# Mutations in an antibody Fv against a trigger factor C-terminal domain-containing protein

Target, a trigger factor C-terminal domain-containing protein from a marine sediment metagenome (possibly a single domain): MTLIVNGEKIEDSIIQQEAERLRPSYEQAFKDMDPKEREAQLLDWSRENVIERVLINQEAKKNDDPIPEAPRARPESSCESSAH

Starting Fv, numbered sequentially along each chain: VH: EVQLQQSGAELVKPGASVKLSCKASGYNFLTSYMYWVKQRPGQGPEWIGEIVPIFDERKFNEKFKSKATLTVDKSSSTAYIQLSSLTSEDSAVYYCSSGPRPGGPYRGMEYWGQGTTLTVSS VL: DVVMTQTPKFLLVSAGDRVTITCKASQSVYKRLAWYQQKPGQSPKLLIYYTDKRHTGVPDRFTGSGYGTDFTFTISAVQAEDLAVYFCQQYLGSPYTFGGGTKLEIK

Here is the predicted structure of the unmutated complex.
């Protein structure tokens, strides 16, 4: 399912990156849960975290243009840059 | 039945520290946000911060970052707030609140404890 | 921090009246907006989350609407049991912030 936030398409790789950040703690805590159910829960949480981050970044762009820095030339998976 | 049971009222002297507790039952404590809120009489609530037990992740309102320490005991499903260097400005009702995850649109601060009254008096 | 400006601060109404409370956010919080009821001597109770979704067990007379910065909470026909302070709250960005509250009294 394609995730779209205020018209901005979010690449699945961004959601997967968040899931990999959360996975060690989640899988350790729920070793005995059905793996499909556990994966679905992890992705649901990861999707919500990405939605929140994208929404915050979109609003930050409206209110305060970034100070001129090196041009961004890479995908929006970097944790140190504004997402688009 | 979801329940957040908070510890009893505290009367303490300025300069002391206090640790308040919030015991959760009836839902999955690990996969939830646990929030702490301060409310002075006749005022709206103030969000202190959050802890996510399963990830051991915290966020704070900057106003409270040096005042409050948030911890959990996973085995007893209990959250704690420690308030340090108490002054009369810290006198308030303190609430815990919880927002379970995962499951659809996030509901935020869905469940609330009954509150703990803290009085800081000479 | 996102400032939530809630109006009015006080309402005195009769049973059966329609009540409207508004909240204005200093920046967009999209749909991450909740409404709470706090009865005298009690903790807050979630009524509405995600702008317009009623929490389980909340009567149909309570509704919410809005988007972005402008939000409205309505009680279609006030009952005596609705005597409370009502708060809006944004939960998009840290710190989460509440409106100043609306005290509802019934004649």
């Amino acid at each position: 399912m394609t995730l779209i936030v205020n018209g901005e398409k979010i690449e699945d790789s961004i959601i997967q990156q968040e899931a990999e950040r959360l996975r060690p703690s989640y899988e350790q805590a729920f070793k005995d849960m059905d793996p499909k159910e556990r994966e679905a829960q992890l992705l649901d949480w990861s999707r919500e975290n990405v939605i929140e981050r994208v929404l915050i970044n979109q609003e930050a762009k409206k209110n305060d243009d970034p100070i001129p820095e090196a041009p961004r030339a890479r995908p929006e998976s970097s944790c140190e840059s504004s997402a688009h | 039945e979801v329940q957040l049971q908070q510890s009893g009222a505290e009367l303490v002297k300025p300069g002391a520290s206090v640790k308040l507790s919030c015991k959760a039952s009836g839902y999955n404590f690990l996969t939830s946000y646990m929030y702490w809120v301060k409310q002075r009489p006749g005022q709206g609530p103030e969000w202190i911060g959050e802890i996510v037990p399963i990830f051991d992740e915290r966020k704070f309102n900057e106003k409270f970052k040096s005042k409050a320490t948030l911890t959990v005991d996973k085995s007893s499903s209990t959250a704690y707030i420690q308030l340090s260097s108490l002054t009369s400005e810290d006198s308030a009702v303190y609430y815990c609140s919880s927002g379970p995850r995962p499951g659809g649109p996030y509901r935020g601060m869905e469940y609330w404890g009954q509150g703990t009254t803290l009085t800081v008096s000479s | 921090d996102v400032v939530m400006t809630q109006t009015p601060k006080f309402l005195l109404v009769s049973a059966g009246d329609r009540v409207t409370i508004t909240c204005k956010a200093s920046q967009s919080v999209y749909k991450r907006l909740a409404w709470y009821q706090q009865k005298p001597g009690q903790s807050p109770k979630l009524l509405i989350y995600y702008t317009d979704k009623r929490h389980t067990g909340v009567p149909d007379r309570f509704t919410g609407s809005g988007y972005g910065t402008d939000f409205t909470f309505t009680i279609s026909a006030v009952q005596a049991e609705d005597l409370a302070v009502y708060f809006c709250q944004q939960y998009l960005g840290s710190p989460y912030t509440f409106g100043g509250g609306t005290k509802l009294e019934i004649k």

All structures and outcomes came from computational prediction rather than measurement and may not reflect real binding.

## VH L30→M, S32→G, I54→L and VL L92→T

There was reason to expect that these four mutations would weaken binding. VH I54 had packed against target S25, Y26, A29, F30 and W45, whereas leucine kept only S25 and Y26. The smaller VL T92 retained target L55 but lost I56. VH positions 30 and 32 made little contact before or after. The pose shifted and VH Y33 lost its hydrogen bond to target W45. The starting Fv was retained.

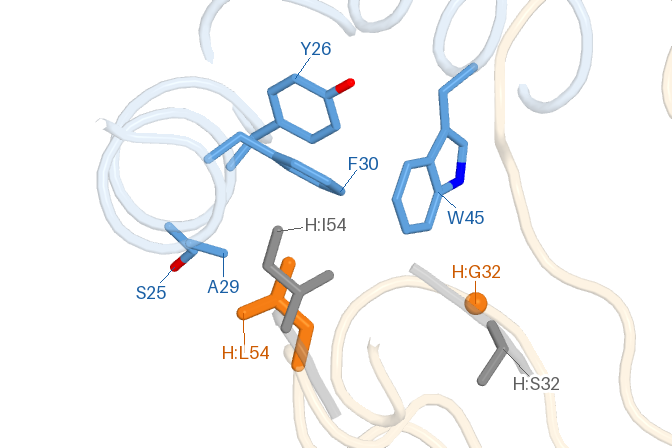
VH I54→L and S32→G near target S25, Y26, A29, F30 and W45, with old side chains gray, new ones orange and target residues blue. The close-ups each come from a single predicted structure, whose polar contacts are dashed; the discussion ignores those that don't recur across predictions.

## VH I54→K and VL Y96→T

This pair was flagged as probably binding far more loosely than the best design so far. No reliable pose emerged. Lysine would bring a charge to the largely aromatic patch that VH I54 had covered, a plausible cost. VL Y96, in CDR-L3, had only grazed target E52.

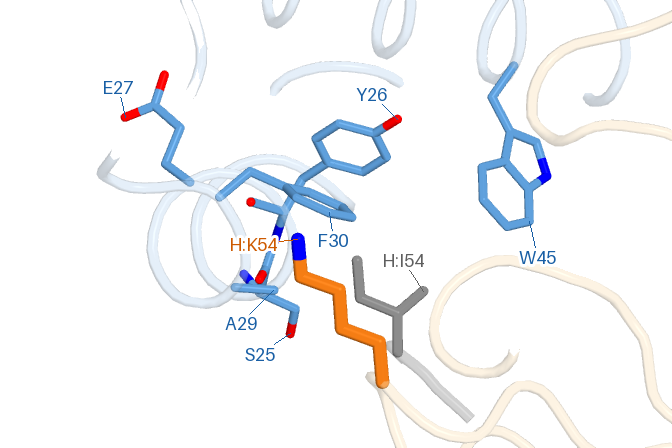
VH I54→K overlaid on the earlier pose, with target S25, Y26, A29, F30 and W45.

## VH N28→D and G104→I

The double mutant behaved in the model as a severely compromised binder and could not be placed confidently. VH N28 and G104 had made only marginal contact with target F30 and D44, respectively, so lost contacts did not explain the result. Isoleucine may have crowded or stiffened CDR-H3.

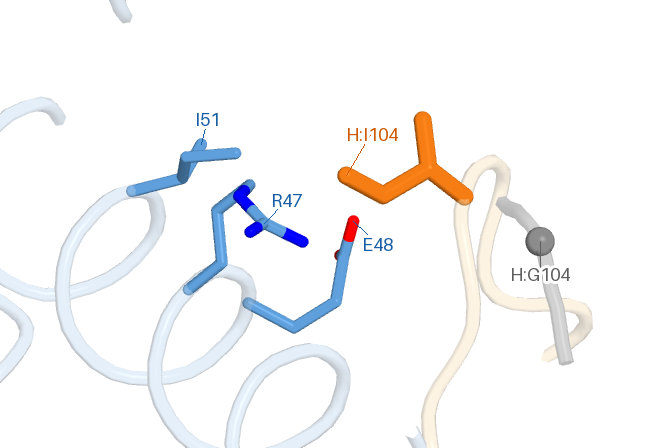
VH G104→I overlaid on the earlier pose, with target R47, E48 and I51.

## VH Y33→M, E57→D, R101→L and VL Y30→F

These mutations were expected to make binding much weaker, and the binding mode was unresolved. Methionine could not reproduce the hydrogen bonds from VH Y33 to target W45 and N49. Leucine removed the charge that paired VH R101 with target D44, and aspartate shortened the reach of VH E57 toward target R21. VL Y30, which had rested on target N6 and L55, lost its hydroxyl. The individual costs could not be separated.

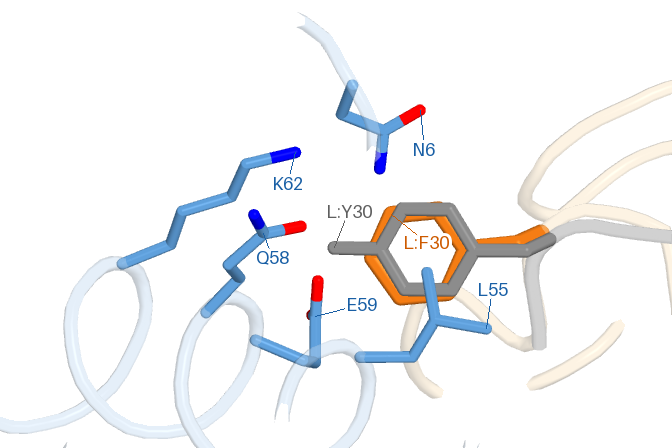
VL Y30→F overlaid on the earlier pose, with target N6, L55, Q58, E59 and K62.

## VH F55→I, G104→T and VL S28→E, Y30→L

This combination was probably a far looser binder than the best design so far, with no dependable pose. It removed the ring of VH F55, which had contacted target L22, S25, Y26 and W45, as well as the ring of VL Y30. Glutamate at VL 28, whose backbone had bonded to target E59, may have introduced charge repulsion. VH G104 again received a branched side chain.

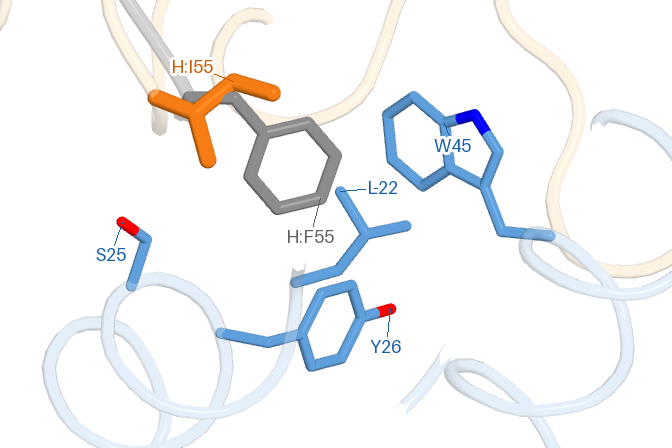
VH F55→I overlaid on the earlier pose, with target L22, S25, Y26 and W45.

## VH L30→I and I54→Q

The mutant was modelled as a greatly impaired binder whose position remained uncertain. VH L30 had only brushed target A29, making position 54 the likelier cause. Like lysine, polar glutamine seemed a poor match for target Y26, F30 and W45.

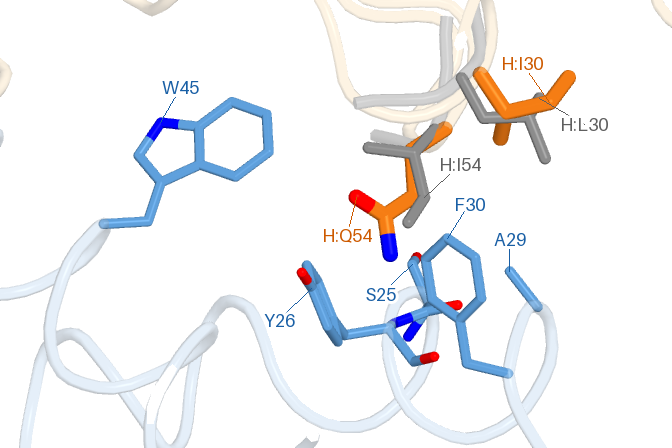
VH I54→Q and L30→I overlaid on the earlier pose, with target S25, Y26, A29, F30 and W45.

## VL R32→K and L92→M

There were grounds to expect much weaker binding from these two conservative mutations, which yielded no trustworthy pose. VL R32 had formed salt bridges with both target E48 and E52, an arrangement that may need arginine's broad guanidinium group. Methionine replaced the branched leucine that had sat against target L55 and I56 with a more flexible chain.

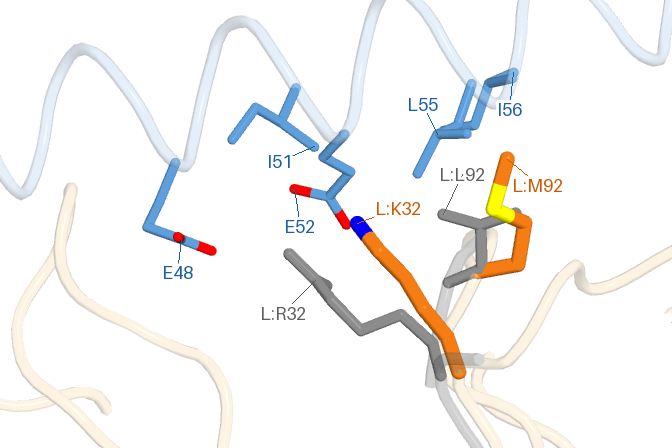
VL L92→M and R32→K overlaid on the earlier pose, with target E48, I51, E52, L55 and I56.

## VH I54→V and G103→P

This pair was flagged as probably tighter than the starting Fv and became the best design so far. The mutated residues themselves lost contacts: VH V54 packed only on target Y26, and VH P103 gave up the backbone hydrogen bond to target D44. Elsewhere, VH L30 engaged target F30, VH K59 formed a salt bridge with target E52, and VL R32 gained packing on target L55. Valine kept isoleucine's nonpolar, β-branched character and proline may have steadied CDR-H3, but neither was tested alone.

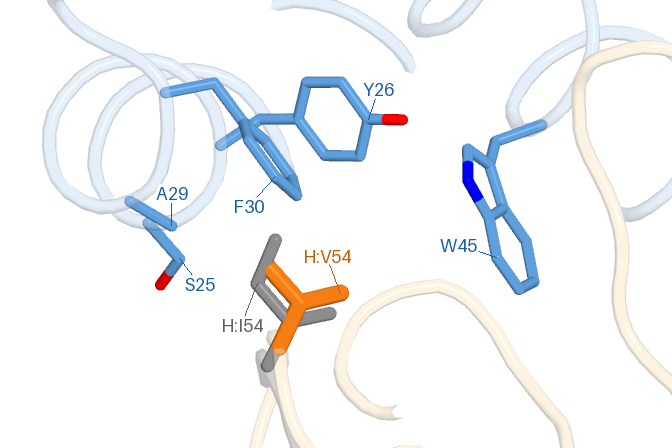
VH I54→V with target S25, Y26, A29, F30 and W45.

## VH T31→P and G108→A

This mutant behaved as an improved binder in the prediction, and both mutations were carried forward. VH P31 packed on target Y26 and F30 as threonine had, and VH position 108 still made no stable contact. In a shifted pose, VH R101 exchanged packing on target E48 for Q41, while VH P102 gained target E48 and VH P103 gained target D44. Both mutations restricted backbone freedom, which may have helped the loops hold their bound shape.

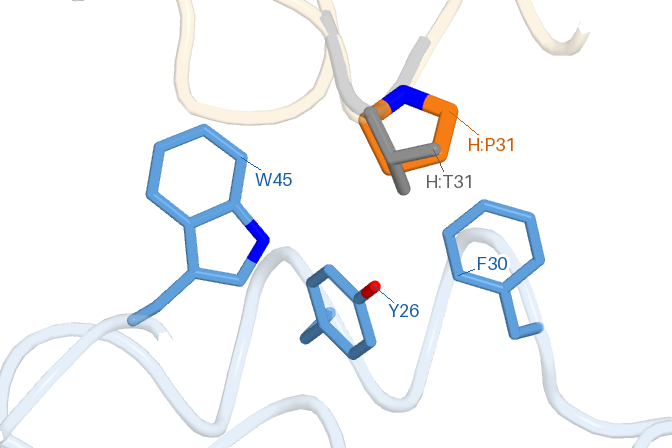
VH T31→P with target Y26, F30 and W45.

## VH F55→L and VL L92→F

These mutations were expected to weaken binding greatly. VH L55 kept target L22 and W45 but lost Y26, while VL F92 added target E59 to its contacts with L55 and I56. The pose moved, VH V54 also left target Y26, and the salt bridge between VH R101 and target D44 broke. New contacts with target W45 apparently did not compensate.

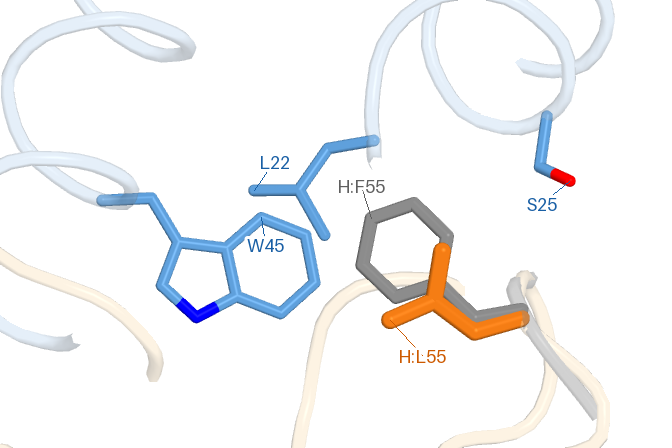
VH F55→L with target L22, S25 and W45, the earlier binder overlaid on the new pose.

## VH R101→K, P102→G, Y106→F and VL L92→Y

This set was probably much looser than the best design so far, and its pose could not be established. VH R101 had formed salt bridges with target E37 and D44 and packed on Q41 and W45, while VH P102 had lain against target D44, W45 and E48. Lysine and glycine may have reduced both packing and loop rigidity. VH Y106 had scarcely reached target E48, and VL position 92 again received a bulky ring.

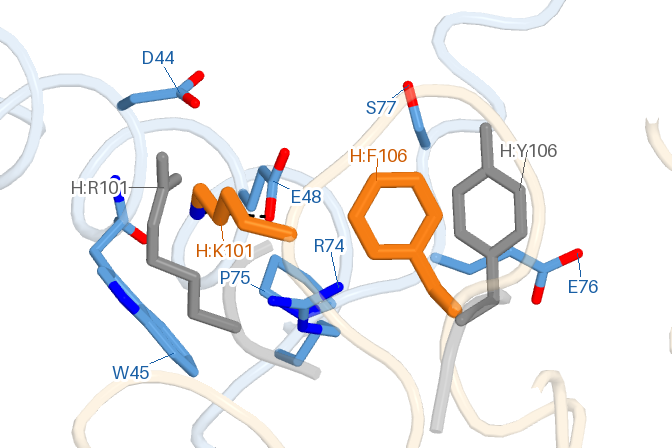
VH R101→K and Y106→F with target residues including D44, W45 and E48.

## VH P100→Q, Y106→G, E110→A and VL G93→F

The mutant was modelled as an improved binder and replaced the best design so far. VL G93 had made only slight contact with target I56, whereas phenylalanine packed on both I56 and E59. None of the three new VH residues held a stable target contact. VL Y30 and R32 gained hydrogen bonds to the backbones of target E59 and H84, respectively, although VL R32 no longer packed on target L55. The added ring offered the most direct explanation, but its effect was not isolated.

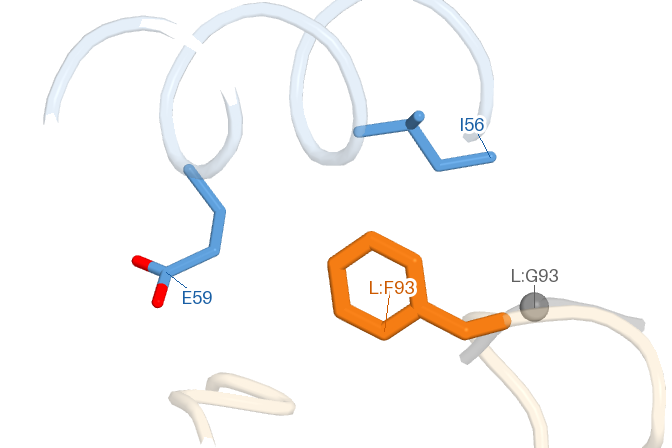
VL G93→F with target I56 and E59.

## VH Y33→K and VL L92→W

There was reason to expect far weaker binding from this pair, for which no credible pose was found. Lysine removed the ring that VH Y33 had set against target W45. Tryptophan may have been too large for the space VL L92 occupied beside target E52, L55 and I56.

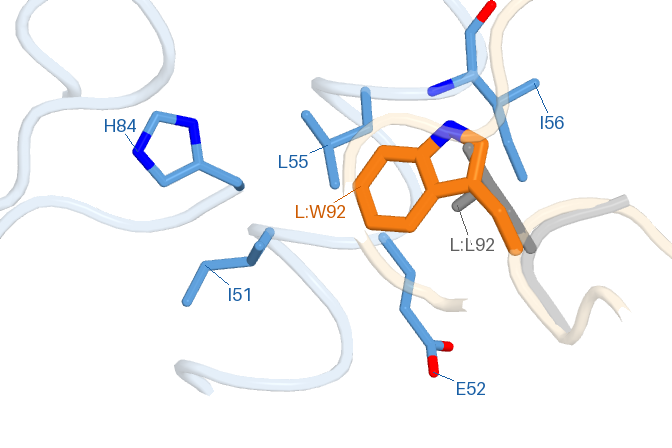
VL L92→W overlaid on the earlier pose, with target I51, E52, L55, I56 and H84.

## VH F55→M and VL R32→Q

This mutant was flagged as probably far looser than the best design so far. VH M55 retained target L22 but lost Y26 and W45. Neutral VL Q32 lost the salt bridges to target E48 and E52 and the hydrogen bond to the H84 backbone. The pose shifted, with apparent anchors weakened on both chains.

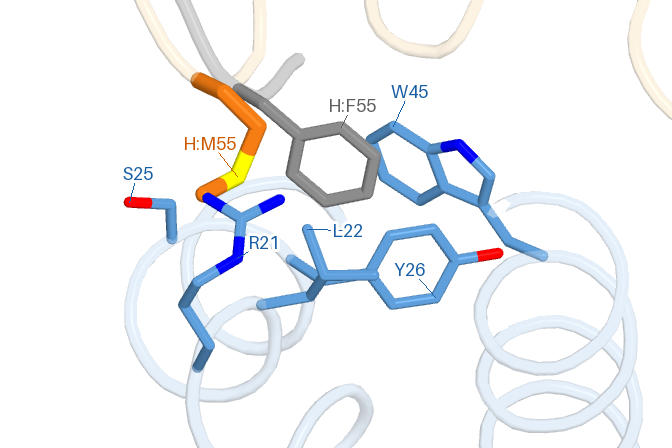
VH F55→M with target R21, L22, S25, Y26 and W45.

## VH L30→E and R101→Y

The double mutant behaved as a compromised binder in the model. VH E30 only skimmed target F30, where leucine had packed. VH R101 had by then lost its salt bridges, and tyrosine preserved its packing on target Q41 and W45 while adding a hydrogen bond to D44. Lost nonpolar contact at VH 30, or a more negative charge facing an acidic surface, may have outweighed that bond.

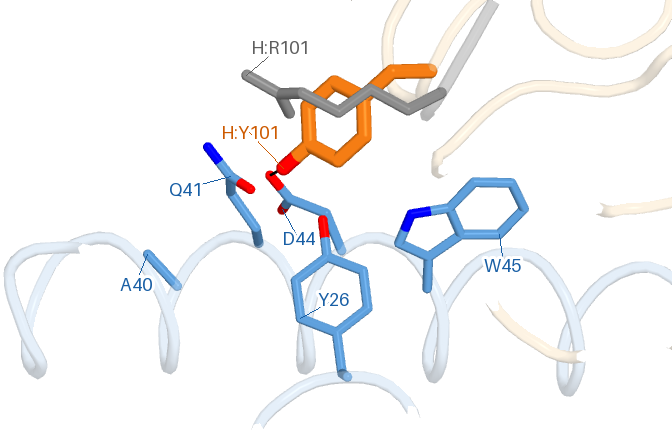
VH R101→Y with target Y26, Q41, D44 and W45.

## VH Y33→R and V52→L

These mutations were expected to weaken binding. Both new residues still packed on target W45, so their own contacts did not explain the decline. Elsewhere, VH P31 lost target Y26, VL R32 lost its salt bridge to target E52, and framework residue VL Y67 lost target P71. The altered shapes may have disturbed the wider fit.

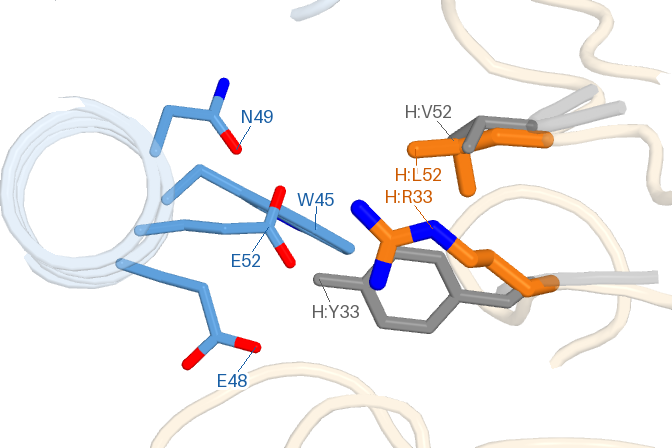
VH Y33→R and V52→L with target W45, E48, N49 and E52.

## Resulting design and target preferences

The best design overall carried VH T31→P, I54→V, P100→Q, G103→P, Y106→G, G108→A and E110→A, together with VL G93→F. It had a confidently modelled interface and was predicted to bind far better than the starting Fv.

Final sequence: VH: EVQLQQSGAELVKPGASVKLSCKASGYNFLPSYMYWVKQRPGQGPEWIGEIVPVFDERKFNEKFKSKATLTVDKSSSTAYIQLSSLTSEDSAVYYCSSGQRPPGPGRAMAYWGQGTTLTVSS VL: DVVMTQTPKFLLVSAGDRVTITCKASQSVYKRLAWYQQKPGQSPKLLIYYTDKRHTGVPDRFTGSGYGTDFTFTISAVQAEDLAVYFCQQYLFSPYTFGGGTKLEIK

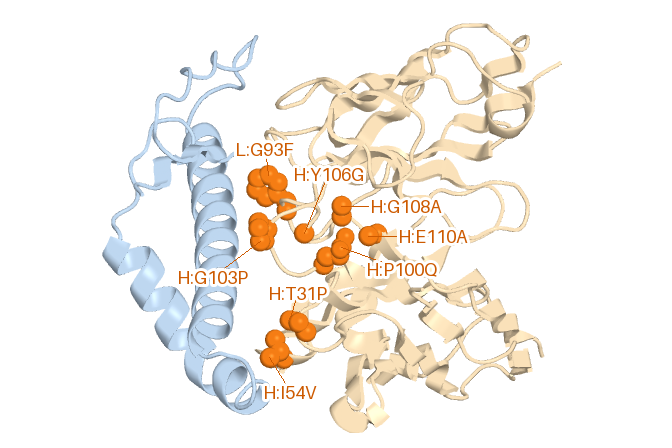
The final complex, with the target pale blue, the binder pale orange and side chains that differ from the start as orange spheres.

Because every mutant combined several mutations, preferences at single positions remained inferences. The predictions favored nonpolar coverage of target L22, Y26, F30 and W45, supplied by aromatic VH Y33 and F55 and aliphatic VH L30, P31, V52 and V54. At VH 54, the favored designs had isoleucine or valine. In CDR-H3, they retained R101 and P102 against the target helix bearing Q41, D44 and W45, and added P103.

The predictions also favored charge complementarity, with VL R32 facing target E48 and E52, VH R107 facing E52, and VH E57 facing R21. Around target L55, I56 and E59, they favored leucine at VL 92 and aromatic rings at VL 30 and 93.

The predictions argued against polar or charged residues at VH 54, loss of the ring at VH 33, VH 55 or VL 30, and branched residues at VH 104. They also disfavored replacing VH R101 or VL R32, even with lysine, and every mutant with a smaller, more flexible or aromatic residue at VL 92 fared worse.